# Substitutions in a minibinder against a Thermoplasma PPC domain-containing protein

The binder covered a surface made of a short helix, several strands and their connecting loops, where aromatic side chains lay among charged and polar ones. That surface belongs to a PPC domain-containing protein from Thermoplasma. Structures and effects on binding alike were computed, and none was measured at the bench.

Target sequence: MYSKIEGSIITARFDKETDFFTDLVDLCNKYEVKSGTVLWAIGMLKEFQIGYWNGNDYEKETFRERLELVSLHGSIAENDPRFHIHAAGARGNHGIVGGHLFSAKVDPLVEIQIMKITGFSMSRELDNSDGLYKLVIK

Starting binder, 63 residues: VVDLPKLKRMSKDAFRANEANERGQGGRDTEETKGLSKKEKKALLKRKFAAFLKRRLAAAEAQ

In silico complex, binder last:
């Protein structure tokens, strides 16, 4: 992993065969990001596990081939679930698949930019009415 | 030389975040944890963390 910071903006490259979320945790911990934004990521992911919330549960699917990242962004909170990330990837036929990102492996690389937030904090609180963790801003 | 105490601390954070990711934004049990007692869930997580840490240590030693 290679990274630099300028003000609140952190740019990194994730390397081949690493776990995307493990790298993201390591990046956030390196720069002490407790609250933040995943602004964008580009590159390719494989073993791309996405889901769709049907009101009761996630309907998950894994795409094993390498996908070109069209979109990846989300929020970083202080507590679990720490990351809320949606992503879209293009297949070799240019068809797009996307949803809530659960896991992925980097191949051949990912470039990512995150923003560190210090002026307020973000956390997750379980709402028992629908069983979802909701964003709380303090 | 691998700093084992530091690697273990970093691995706890990554493991916790990865386990939470399996649920997405949902608070319901996974298929793996469905029907398990609190004690059984703790034992399962202990085994999973040991495996996760072993993989991280192997990757760090291969550098």
């Amino acid at each position: 992993m290679y990274s630099k910071i300028e003000g609140s903006i952190i740019t990194a490259r994730f390397d081949k065969e690493t776990d995307f979320f493990t790298d993201l945790v390591d990046l956030c911990n390196k720069y002490e990001v407790k609250s933040g934004t995943v602004l964008w990521a580009i590159g390719m992911l494989k073993e791309f596990q996405i889901g769709y919330w049907n009101g009761n549960d996630y309907e998950k699917e894994t795409f094993r081939e390498r996908l070109e990242l069209v979109s990846l962004h989300g929020s970083i909170a202080e507590n679990d679930p720490r990351f809320h990330i949606h992503a879209a990837g293009a297949r070799g036929n240019h068809g797009i698949v996307g949803g809530h990102l659960f896991s992925a492996k980097v191949d051949p690389l990912v470039e990512i930019q995150i923003m560190k937030i210090t002026g307020f904090s973000m956390s997750r609180e379980l709402d028992n009415s629908d069983g979802l963790y909701k964003l709380v801003i303090k | 030389v691998v700093d084992l105490p530091k690697l273990k601390r970093m691995s706890k954070d990554a493991f916790r975040a990865n386990e939470a990711n399996e649920r997405g934004q949902g608070g319901r049990d996974t298929e793996e944890t469905k029907g398990l007692s609190k004690k059984e869930k703790k034992a399962l997580l202990k085994r999973k963390f040991a495996a996760f840490l072993k993989r991280r240590l192997a990757a760090a030693e291969a550098q």

The binder's first helix ran past target F21, T22, V25 and D80, and the following loop lay against target Y58, H84 and Y133. Its second helix reached target D26. Each mutant was made from the best design so far and compared with it.

## Q25→I

Binder Q25, in the loop, lay against target H84 and H100. It hydrogen-bonded to the backbone of target F83, while its own backbone bonded to target Y58 and Y133. With isoleucine, predicted binding was essentially unchanged, and the starting design stayed. I25 kept the backbone bonds and rested on target H84 and L132, so nonpolar contact may have offset the lost bond to F83.

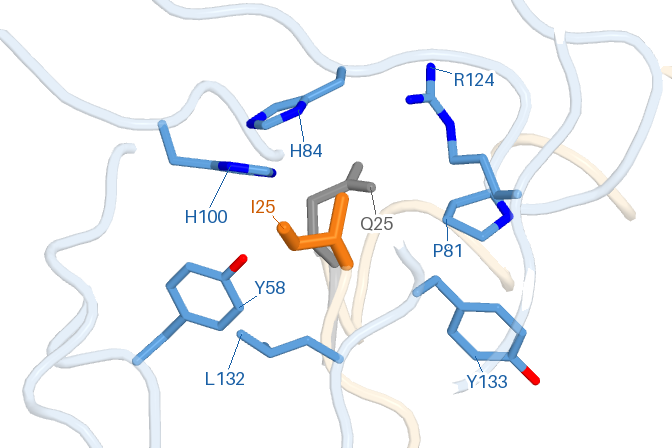
Binder Q25→I near target Y58, H84, L132 and Y133, with the old side chain gray, the new one orange and target residues blue. Only one of the repeated predictions is pictured each time, with dashes for its possible hydrogen bonds; the text follows the consensus of the predictions, so the two can differ.

## A20→Y, R23→Y and F52→N

Binder A20 sat against target D80, R23 grazed target Y58 and F102, and F52 grazed target T22. The predicted effect was strongly negative. The mutant could not be placed reliably, and the loss could not be assigned to any one substitution.

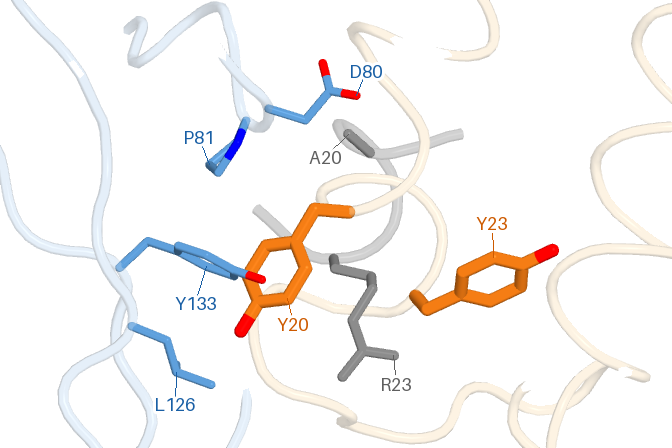
Binder A20→Y and R23→Y, overlaid on the earlier pose, with target D80, P81, L126 and Y133.

## E22→M

Binder E22, in the first helix, bonded to target K60 through its backbone. Methionine left the modelled interaction about the same and was not kept. M22 retained that bond and leaned on target F102, and binder N21 gained a bond to the F102 backbone. The loop, however, lost bonds to target F83 and G131, so gains and losses may have cancelled.

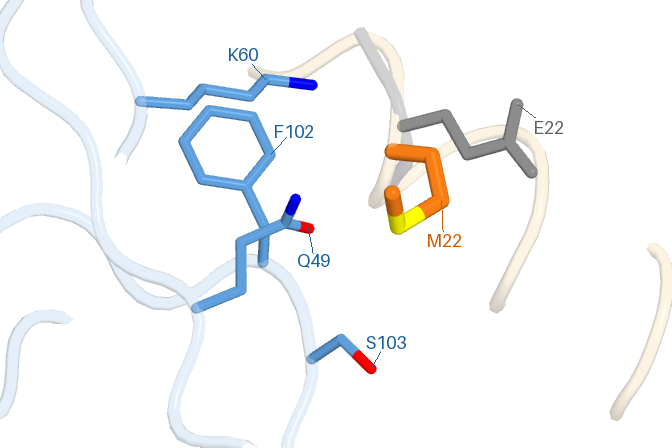
Binder E22→M beside target K60 and F102.

## D13→A, R28→K and R56→E

Binder D13 hydrogen-bonded to target N29, R28 bonded to the backbone of target N56, and R56 formed a salt bridge with target D26. Predicted binding was weaker, and no dependable pose emerged. Alanine cannot make a side-chain hydrogen bond and glutamate could repel target D26, but neither explanation was tested alone.

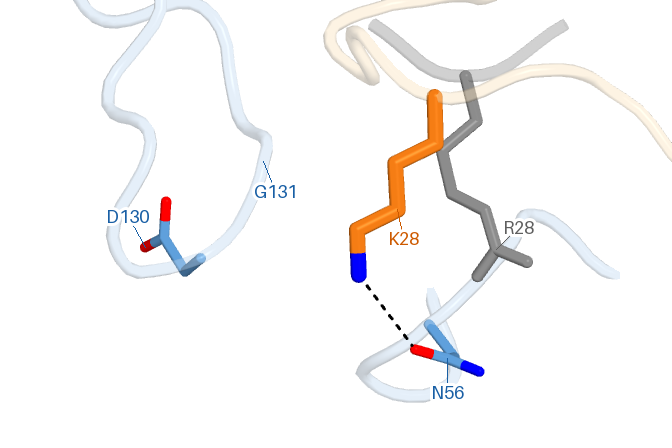
Binder R28→K near target N56, D130 and G131.

## A17→S

Binder A17, in the first helix, lightly touched target V25, D80 and F83. The predicted effect was positive, and this mutant became the best design so far. S17 kept those light contacts and also brushed target R82. A small hydroxyl plausibly suited this partly charged spot, although the contacts alone did not explain the gain.

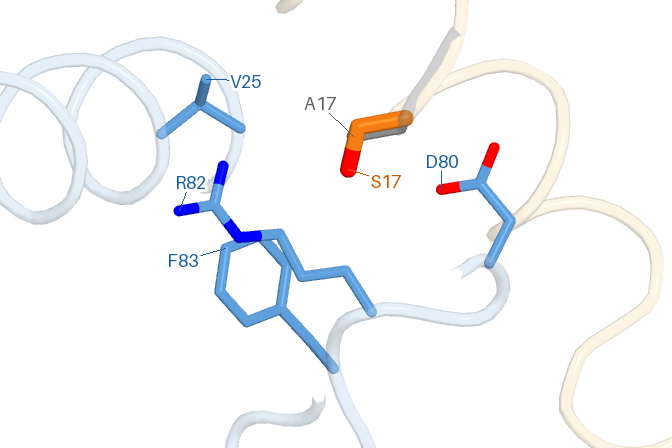
Binder A17→S among target V25, D80, R82 and F83.

## N21→Y, R28→Y and R56→D

Binder N21 rested on target F21, R28 bonded to the backbone of target N56, and R56 lay on target T22 while pairing with D26. The modelled interaction got weaker. The binder adopted a different pose, with Y21 making no steady contact, Y28 on target T18 and T22, and D56 against target L126 and Y133. Losing the salt bridge may have contributed, but the substitutions could not be separated.

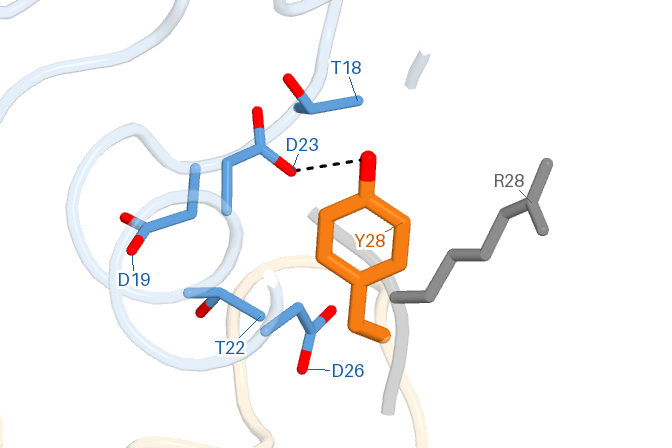
Binder R28→Y near target T18, D19 and T22, with the old binder overlaid on the new pose.

## R23→M, Q25→R and F52→I

Binder R23 and F52 had only glancing contacts, while Q25 lay against target H84 and H100 and bonded to Y58, F83 and Y133. Predicted binding was far weaker, and the mutant's placement was uncertain. Arginine might have been awkward beside the histidines, though either other substitution could have been responsible.

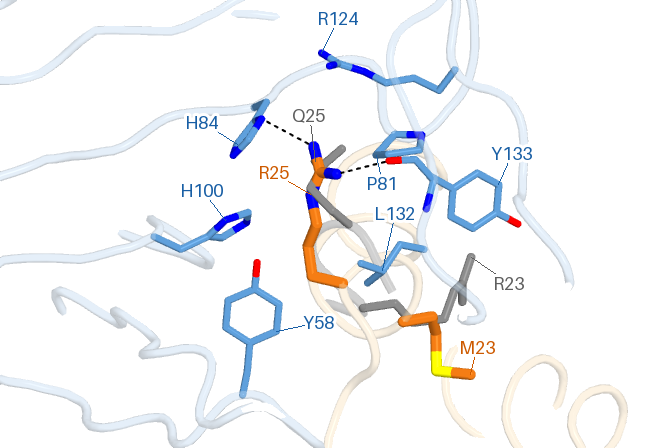
Binder Q25→R and R23→M with target Y58, H84, H100 and Y133.

## F52→Q

Binder F52, in the second helix, only skimmed target T22. Glutamine alone had a strongly negative predicted effect, leaving no trustworthy pose. So slight a contact did not explain the loss. The ring may have supported the binder's own fold, which would also fit the results for mutants containing N52 or I52.

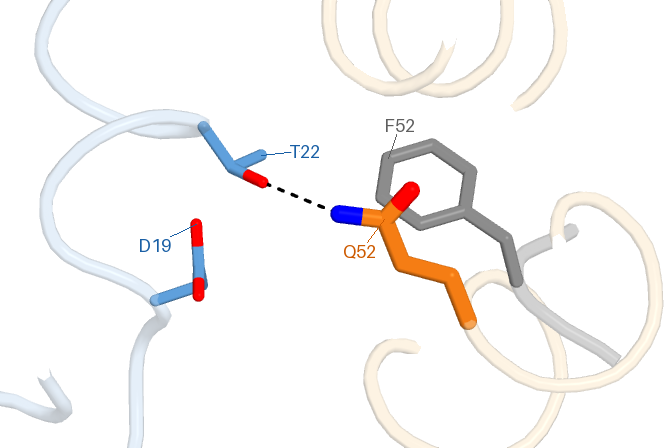
Binder F52→Q near target D19 and T22.

## Q25→I with S17 present

Binder Q25 still lay against target H84 and H100 and bonded to the F83 backbone. Isoleucine again made no appreciable difference to predicted binding and was set aside. As before, it kept the backbone bonds to target Y58 and Y133 and touched H84 and L132, suggesting that the amide was dispensable.

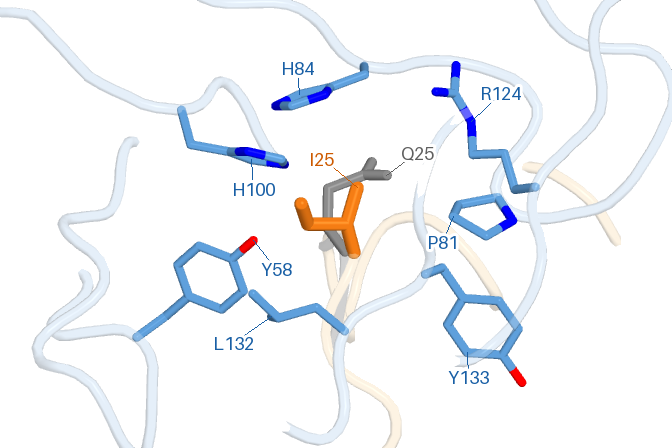
Binder Q25→I among target Y58, H84, H100, L132 and Y133.

## N18→A

Binder N18, in the first helix, hydrogen-bonded to target T22. With alanine, the modelled interaction got much weaker, and the binder could not be positioned with confidence. A methyl group cannot replace that bond, which probably helped hold the two helices in register.

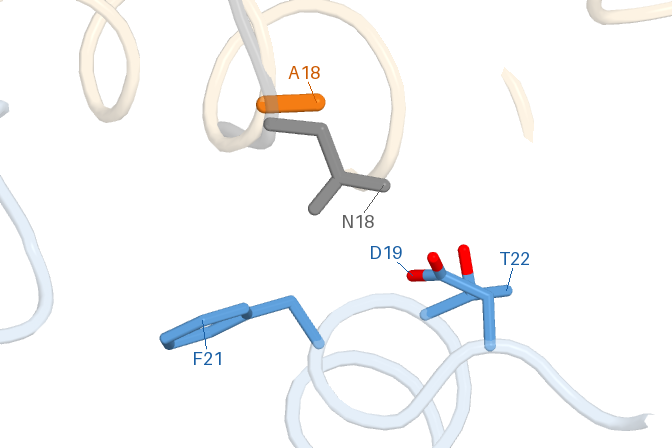
Binder N18→A beside target D19, F21 and T22.

## A14→K

Binder A14 sat against V25 on the target's helix. The predicted effect of lysine was strongly negative, with no reliable pose. This close, nonpolar contact probably left too little room for a long, charged side chain.

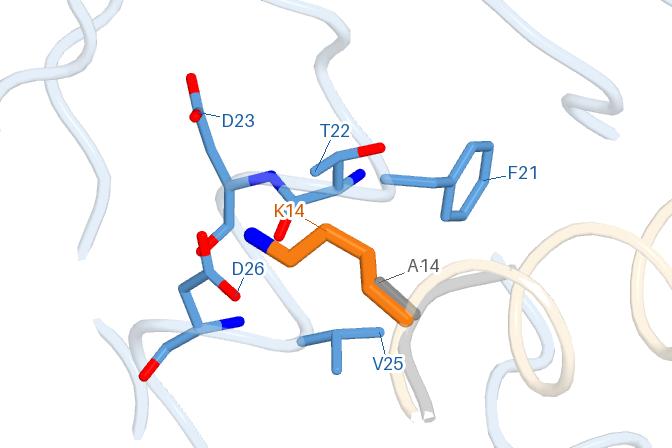
Binder A14→K, overlaid on the earlier pose, near target T22, V25 and D26.

## R16→Y

Binder R16 lay along target D80 and formed a salt bridge with it. Predicted binding was weaker with tyrosine. Y16 only brushed D80, and the loss of the charge pair was the likely cause.

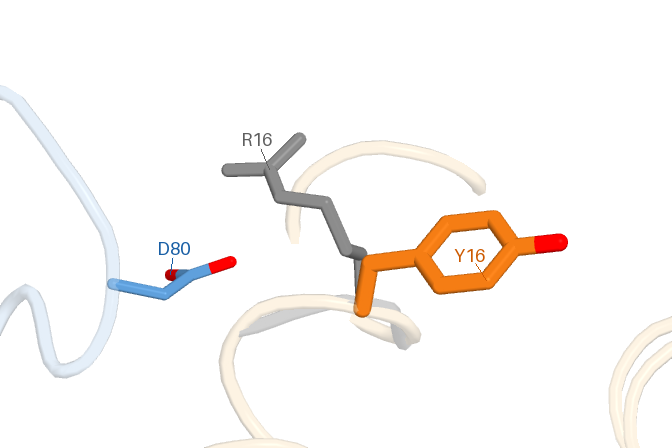
Binder R16→Y beside target D80.

## E22→R

Binder E22 held target K60 through a backbone bond. Reversing the charge had a roughly neutral predicted effect, and arginine was not kept. R22 preserved the bond. Elsewhere, binder N21 bonded to target F102, K34 paired with target D57 and F52 settled on target T22, while G27 lost its bond to target G131. Charge at this position seemed to matter little.

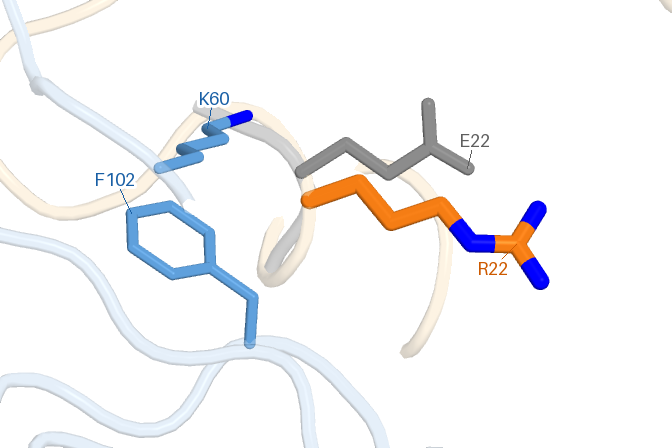
Binder E22→R near target K60 and F102.

## D13→K, A14→R and S17→N

Binder D13 bonded to target N29 and by now also paired with target R82. A14 rested on target V25, and S17 lightly touched V25 and the region around R82. Predicted binding was much weaker, and the pose was unresolved. R14 may have crowded the interface as K14 seemed to, and K13 could have repelled target R82, but their shares were unknown.

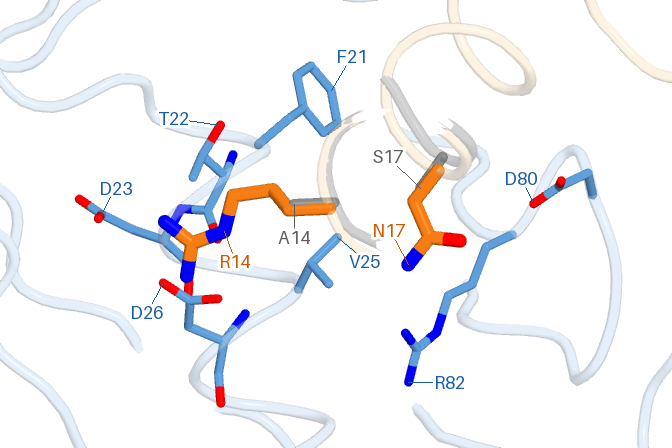
Binder A14→R and S17→N, overlaid on the earlier pose, near target V25, D80 and R82.

## V2→I, E22→M and Q25→I

Binder V2 had no steady target contact, E22 bonded to target K60, and Q25 lay against target H84 and H100. The modelled interaction got stronger, and all three substitutions were carried forward. M22 touched target F102 and I25 lay on target H84 and Y133, both keeping their backbone bonds, while I2 stayed off the interface. Binder K34 gained a salt bridge to target D57, and G27 lost its bond to target G131.

The nonpolar contacts may have reinforced each other. However, M22 and I25 had each been neutral alone and I2 was never isolated, so the credit belonged to the combination.

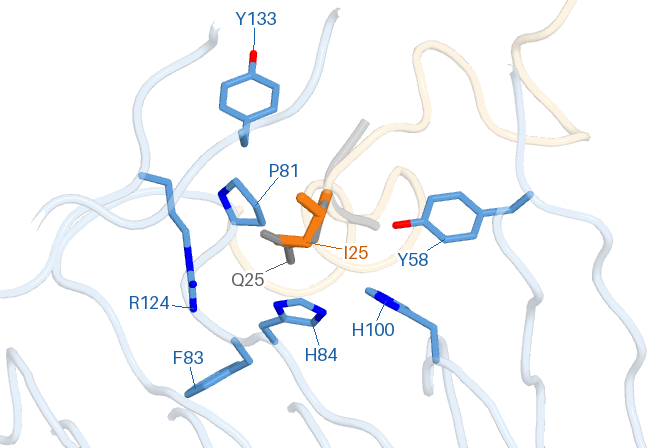
Binder Q25→I among target Y58, H84, R124 and Y133.

## R28→V

In the best design so far, binder loop residue R28 only grazed target N56. Valine made predicted binding stronger and was kept. V28 nestled against target W53, where a compact hydrophobic group probably suited the indole ring better than a long, flexible cation.

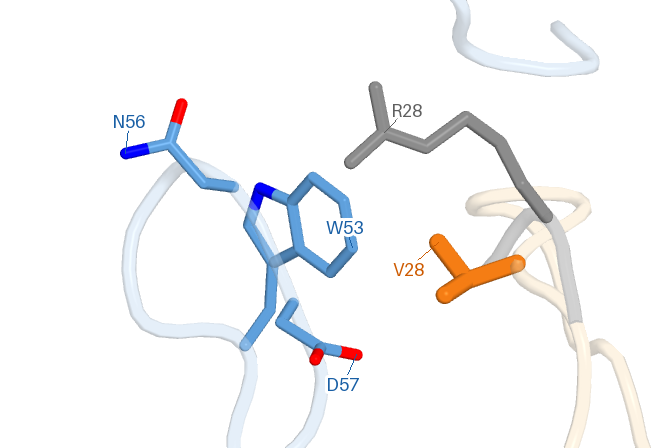
Binder R28→V near target W53, N56 and D57.

## S17→V

Binder S17 made light contact with target V25, D80, R82 and F83. The predicted effect of valine was negative, so serine stayed. V17 pressed against target V25, R82 and F83, and binder V28 reached target Y58. However, binder D13 lost its salt bridge to target R82, and N18 lost a bond to target D19. The branched side chain apparently added contact at the expense of neighbouring polar interactions.

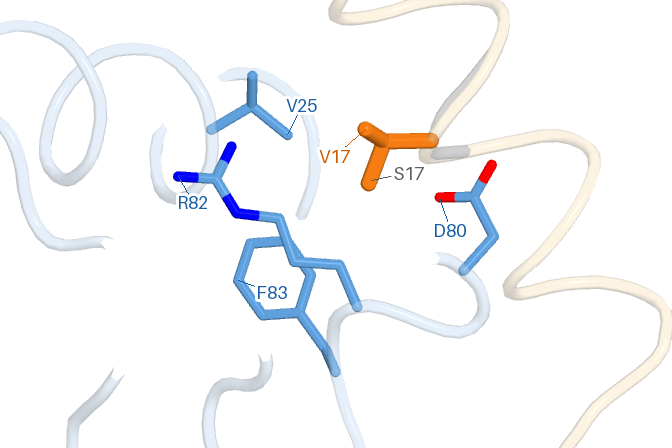
Binder S17→V among target V25, D80, R82 and F83.

## R23→Y

Binder R23, in the first helix, only brushed target Y58 and F102. With tyrosine, predicted binding was far weaker, and no credible pose was found. The contacts did not explain this. Every mutant replacing R23 fared badly, so it may have helped shape the binder where the helix meets the loop.

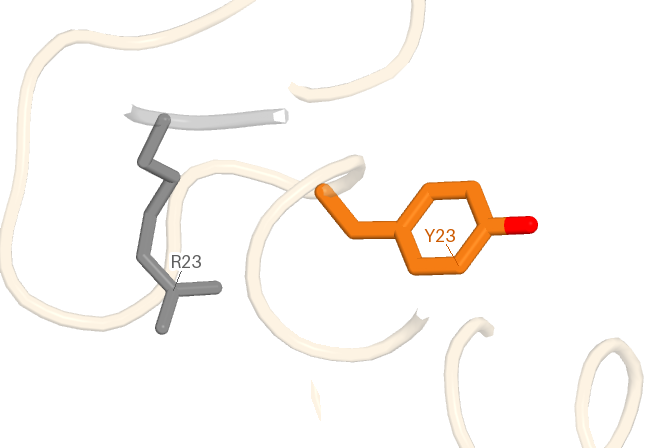
Binder R23→Y, overlaid on the earlier pose, with no target residue close enough to be drawn.

## The best design

The best design overall carried V2→I, A17→S, E22→M, Q25→I and R28→V. Its predicted binding was far stronger than that of the starting design, and its interface was modelled with confidence.

Final sequence: VIDLPKLKRMSKDAFRSNEANMRGIGGVDTEETKGLSKKEKKALLKRKFAAFLKRRLAAAEAQ

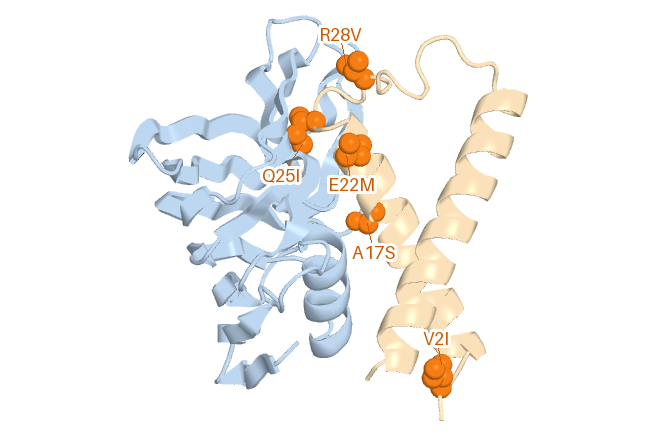
The final complex, with the target pale blue, the binder pale orange and side chains that differ from the start as orange spheres.

## What this target wants from a binder

Along the binder's first helix, the predictions favored small residues between polar anchors: A14 against target V25, S17 near target R82, N18 bonding to target D19 and T22, and R16 pairing with target D80. Binder D13 (to target N29 and R82) and R56 (to target D26) completed the polar network, though neither was changed alone.

Around the loop, the predictions favored nonpolar side chains facing the target's rings, most clearly V28 on target W53. M22 on target F102 and I25 on target H84 and Y133 helped only as part of a combination. Backbone bonds from these two positions to target K60, Y58 and Y133 persisted in every well-placed mutant that substituted them.

The predictions disfavored a long, charged residue at binder position 14, valine at 17, and the loss of the R16 charge or the N18 amide. They also favored leaving binder R23 and F52 intact, despite how little either touched the target.